Designing a minibinder for a bacterial ParB/RepB/Spo0J family partition protein

An isoleucine in a loop of the target, a bacterial ParB/RepB/Spo0J family partition protein, marks this site: aromatic and aliphatic side chains of the starting design, a 94-residue minibinder, gather around it.

Target sequence: MSEQKSQRFLPIDRIKPNPHQPRQYFDPKALQELSQSIKQQGVLQPLIVRNHPILEGYFELVAGERRWRALQLAGETQAPVIIKKLGDTEALEVALLENIQREDLTPIEEGQCYHELMQLHGLTQEELATKLGKDRSTIANMVRLLALPKAIQQDLEMGRLSAGHARALLSLSEHSEQLKLRERILLNNWSVRETEKQVKLILGVRESRASPTSAKIGIDDDLNTELRSIEAELQRYLGTKMRIELKPPFQGEIRLSYFSAEELDRLLALLRSAR

Starting binder: MEIRYKVYKAKLHFEYLHKGEIKEVTLPVIAFINQLNWTYLVDENYKPLNPGPGLDEKGKAIPPSADPHPELKDLEFIGEYSREEAKELLRRHQ

That isoleucine, I54, meets binder Y5, F32, Y40, K87 and L90, while binder L36 and W38 lie against the target helix carrying L92. All structures and effects on binding here are a computer model's presumably reasonable guesses, and none has been measured. Each trial makes one mutation in the incumbent, the best binder so far, and is judged against it.

1. What does I3K, in a loop near the binder's N terminus, do? Prediction: It is expected to hurt binding, and the starting design remains the incumbent. The isoleucine rests against target D88. A lysine might seem a natural partner for that acid, but the variant cannot be placed reliably on the target, so its contacts and the reason for the loss are uncertain.

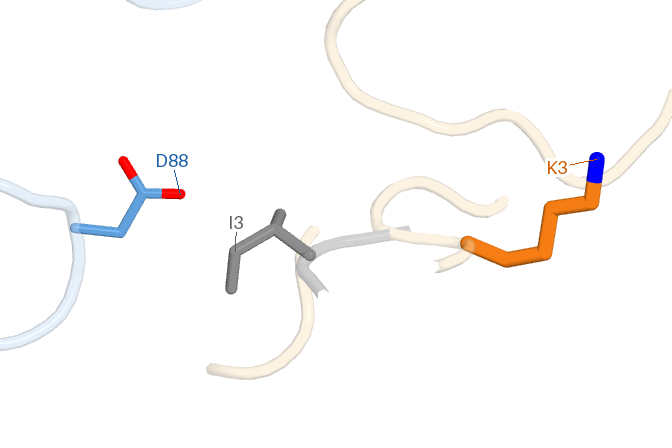
I3K beside target D88, with the variant laid onto the earlier pose, the old side chain in gray, the new one in orange and the target residue in blue. Only one of the repeated predictions is pictured each time, with dashes for its possible hydrogen bonds; only those that persist from model to model count as bonds in the text.

2. How does P68I, in the binder's fourth strand, fare? Prediction: Modelled affinity increases greatly, and this variant becomes the incumbent. The proline touches target Q24, whereas the isoleucine has no consistent partner. Binder P70 gains contact with target R23, but binder L36 leaves target D88 and T89, and binder W38 leaves target E60. These changes do not explain so large a gain. Possibly the strand benefits from losing proline, which restricts the backbone and lacks an amide hydrogen to donate.

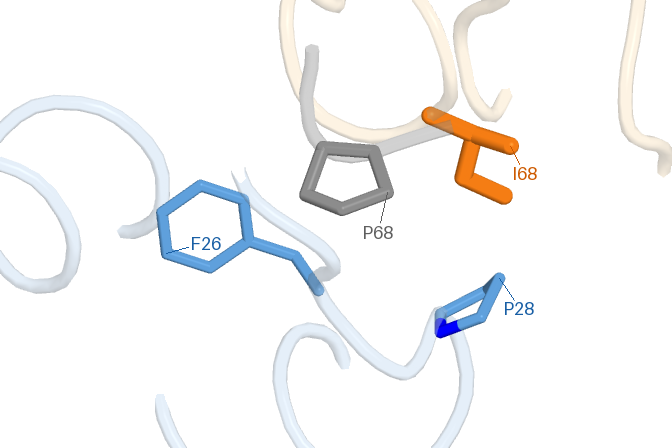
P68I with target F26 and P28, the old binder laid onto the new pose.

3. What follows when D67K reverses the neighboring charge on that strand? Prediction: Computed affinity stays about level, so D67 is retained. The aspartate has no lasting target contact in this pose, and the lysine only grazes target R69. Binder P70 loses its contact with target R23, at no evident cost.

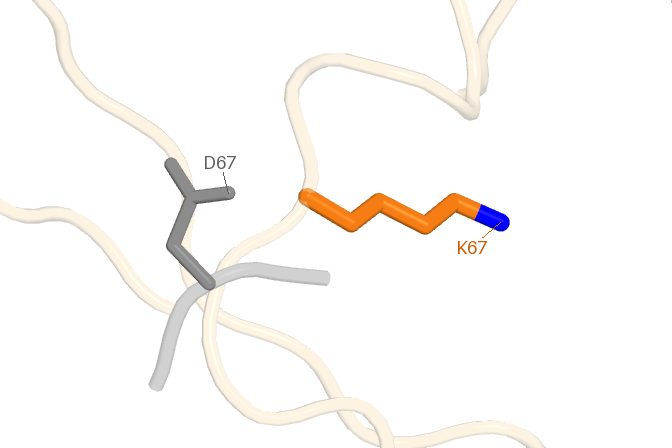
D67K, with the old binder laid onto the new pose and no target residue near enough to draw.

4. What is the effect of P64N in a binder loop? Prediction: The mutation is predicted to boost binding and is carried forward. The proline has no regular partner, and the asparagine just brushes target Q72, L73, A74 and G75, at the end of a helix. The pose shifts, however: binder L17, L36 and W38 gain contacts with target P28, D88 and N18, respectively. Binder V42 and P70 part from target L55 and R23, and binder R83 loses its hydrogen bond to the backbone of target P53. The benefit may come from this repositioning more than from the asparagine's own contacts.

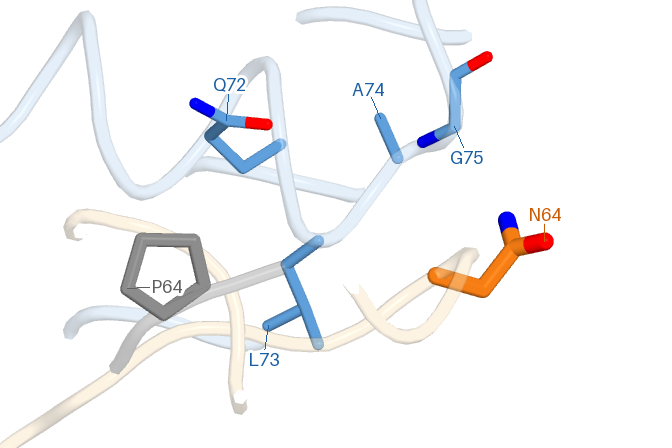
P64N with target Q72, L73, A74 and G75, the old binder laid onto the new pose.

5. How does I22W, a larger side chain on the binder's second strand, compare? Prediction: It is predicted to destabilize the complex and is dropped. The isoleucine hardly reaches target P28, while the tryptophan lies against it. Meanwhile binder L17 loses P28, and binder I68 loses a backbone hydrogen bond that it makes with target F26 in the incumbent. The bulky ring probably gains its contact by displacing more useful ones.

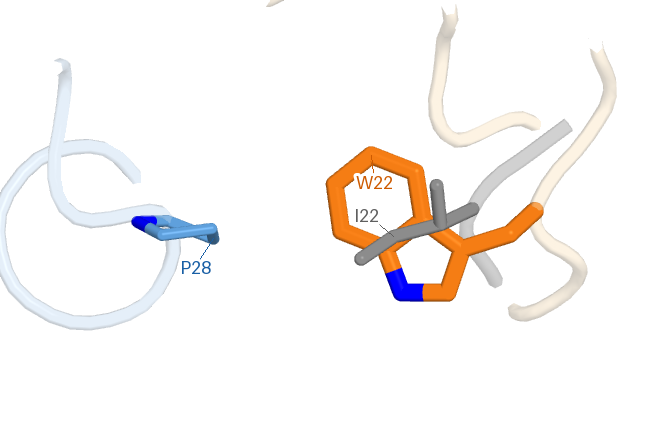
I22W next to target P28.

6. What happens when W38Q puts an amide in place of a ring on the binder's third strand? Prediction: Expected affinity increases, giving a new incumbent. The tryptophan lies across target N18, E60, A91, L92 and A95. The glutamine instead touches target P19 and hydrogen bonds to the backbone of target D88. Its neighbors gain too: binder T39 pairs backbone to backbone with P19, binder Y40 hydrogen bonds to target R50, and binder V42 returns to target L55. A slimmer, flexible side chain seems to let the whole strand settle better.

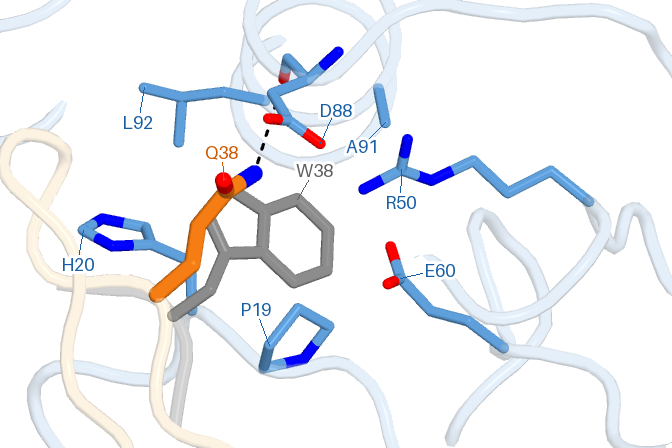
W38Q among target P19, H20, R50, E60, D88, A91 and L92.

7. What does L17F do on the binder's first strand? Prediction: Binding is expected to change little, and L17 stays. Leucine and phenylalanine both sit against target P28, Q32 and L73. Either hydrophobic side chain apparently covers this helical patch adequately.

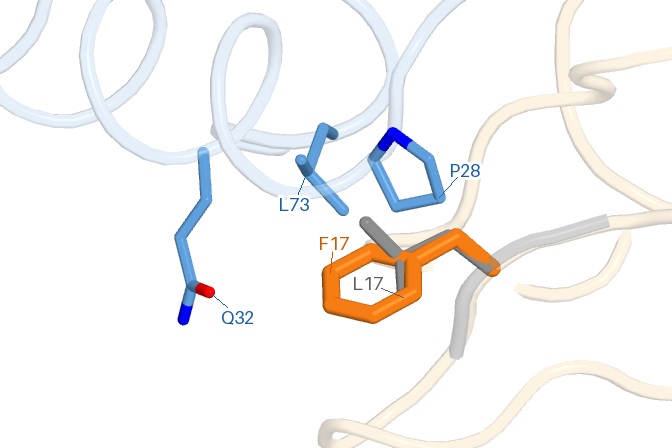
L17F with target P28, Q32 and L73.

8. How does P70T, in the binder's fourth strand, turn out? Prediction: The modelled complex is about as stable as before, so the incumbent stands. The proline rests on target Q24, while the threonine only skims R23 and Q24. The salt bridge from binder R91 to target E56 also disappears, suggesting that neither interaction is decisive.

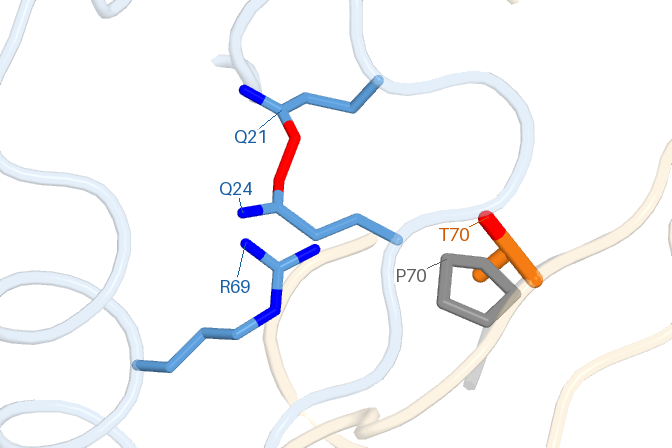
P70T with target Q21, Q24 and R69.

9. What about P70A at the same position? Prediction: It is expected neither to help nor to hurt, and P70 remains. The small alanine gives up the contact with target Q24 and finds no steady replacement. Together with the threonine result, this implies that the proline's packing contributes little.

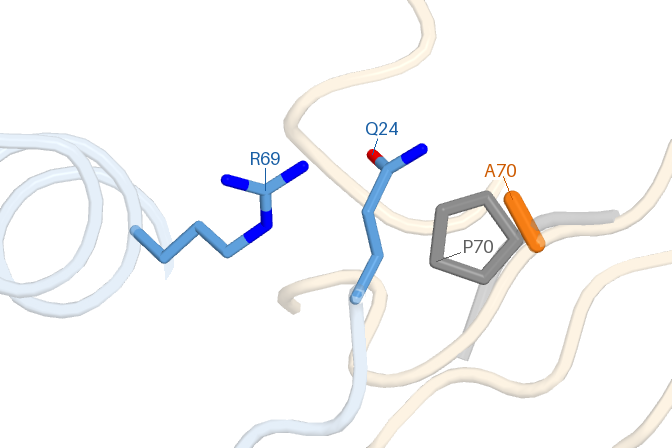
P70A with target Q24 and R69.

10. What comes of R91V in the binder's helix? Prediction: Computed affinity is essentially unchanged, and the mutation is not kept. Valine loses the arginine's salt bridge to target E56 and has no consistent contact of its own, while binder R83 regains its hydrogen bond to the backbone of target P53. Either that bond compensates, or the bridge is worth little, as is common for ion pairs exposed to water.

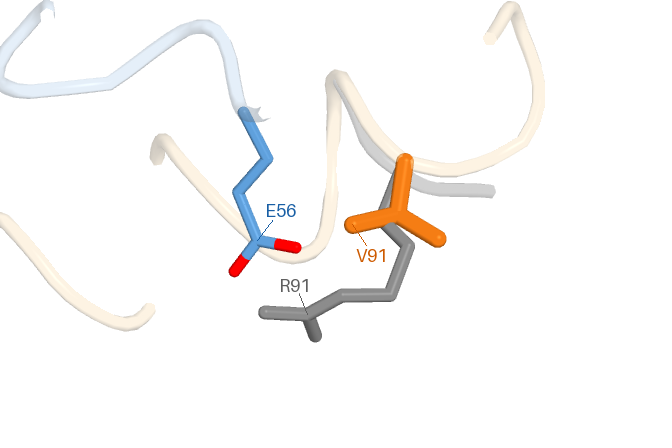
R91V beside target E56.

11. How does P51Y, in a binder loop, affect the complex? Prediction: Modelled stability holds roughly steady, leaving the incumbent in place. The proline touches target P17, and the tyrosine reaches both P17 and P19. Binder Q38 and Y40 lose their packing on P19, with Q38 now resting on target D88. Binder T39 trades its backbone bond with P19 for one with target N18, while leaning on P19. The ring appears to redistribute contacts without a net gain.

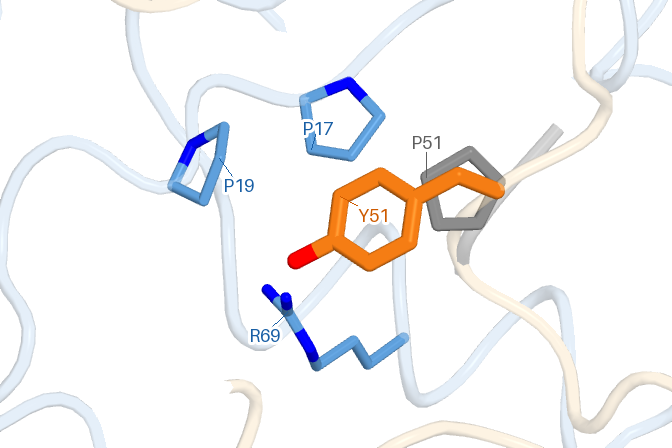
P51Y with target P17, P19 and R69.

12. What results from D67V in the binder's fourth strand? Prediction: No clear change in binding is expected, so D67 is kept. In this incumbent the aspartate has both a salt bridge and a backbone hydrogen bond to target R69, and valine preserves only the latter. Binder N50 gains a hydrogen bond to the backbone of target D13, and the backbone of binder P51 gains one to R69. These may offset the lost bridge, or the charge may matter little.

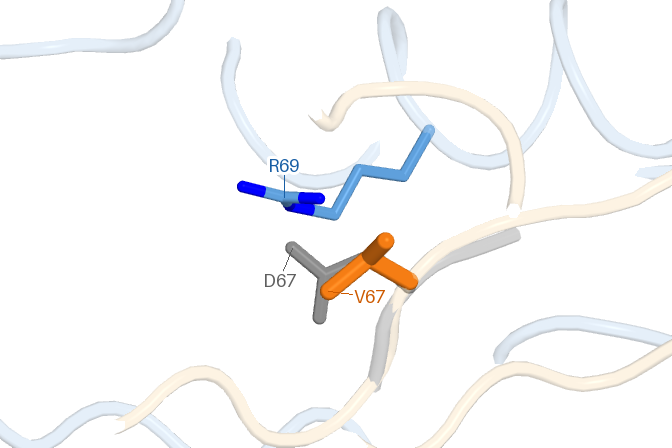
D67V next to target R69.

13. What does Q38Y do on the binder's third strand? Prediction: It is predicted to diminish binding, and Q38 stays. Tyrosine keeps the glutamine's contact with target P19 and its bond to the D88 backbone, adds packing on target H20, D88 and L92, and bonds to the L92 backbone. Binder L36 and N64 also gain hydrogen bonds, to target H20 and A74. Yet binder Y40 loses target R50, and binder V42 loses target L55. Both contacts return when glutamine replaces tryptophan in trial 6, suggesting that, in the shifted pose, a large ring here unseats the rest of the strand.

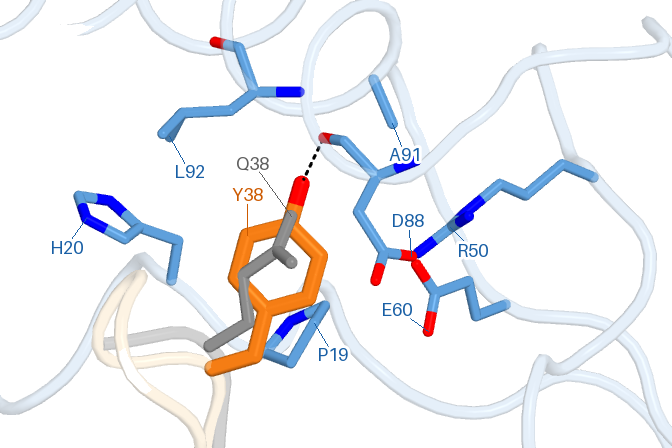
Q38Y among target P19, H20, R50, E60, D88, A91 and L92.

14. How does the binder loop mutation P51V fare? Prediction: Expected affinity is much the same, and the incumbent is unchanged. Valine sits against target P17 just as proline does, so a modest nonpolar surface seems sufficient.

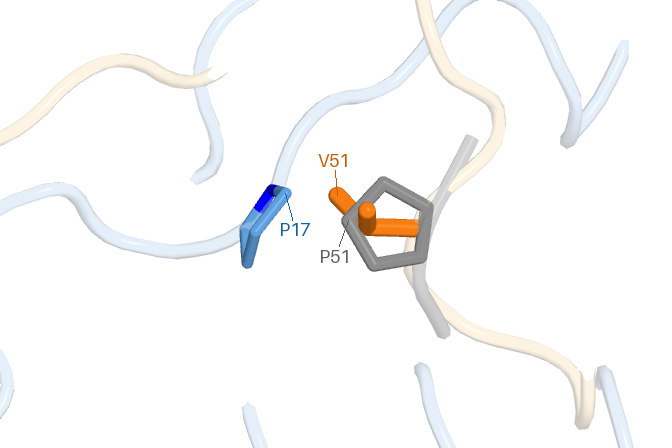
P51V beside target P17.

The best design overall comes from trial 6 and carries P68I, P64N and W38Q. It is predicted to bind far better than the start, and its interface is modelled with confidence.

Final binder: MEIRYKVYKAKLHFEYLHKGEIKEVTLPVIAFINQLNQTYLVDENYKPLNPGPGLDEKGKAIPNSADIHPELKDLEFIGEYSREEAKELLRRHQ

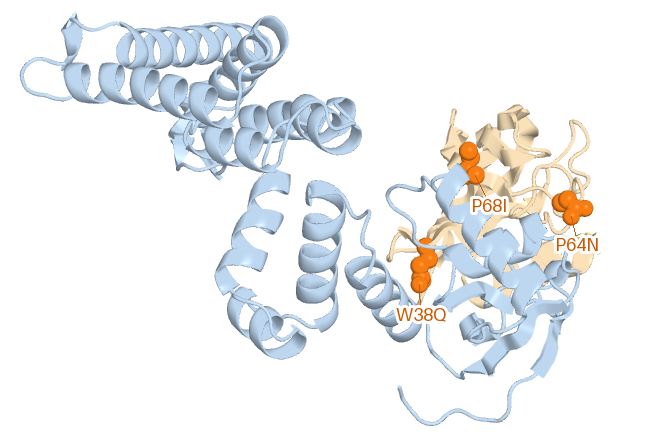
The whole final complex, with the target in pale blue, the binder in pale orange and the side chains that differ from the start as orange spheres.

What does this target want from a binder? The predictions favor a design that covers target I54 and L55 with nonpolar surface from binder Y5, F32, V42 and L90. Binder Y40 joins that packing and hydrogen bonds to target R50 and E60, while binder L36 lies against target D88, T89 and L92. These positions are not varied, so their roles are inferred from contacts alone.

Among the varied binder positions, the predictions favor a slim polar glutamine at 38, asparagine over proline at 64 and, most strongly, isoleucine over proline at 68. In the final model, I68 both packs against target F26 and pairs with its backbone. Leucine or phenylalanine serves at 17, and positions 51, 67, 70 and 91 tolerate the replacements tried. The predictions disfavor lysine at 3, tryptophan at 22 and large aromatic rings at 38, where extra local contact appears to cost interactions elsewhere in the interface.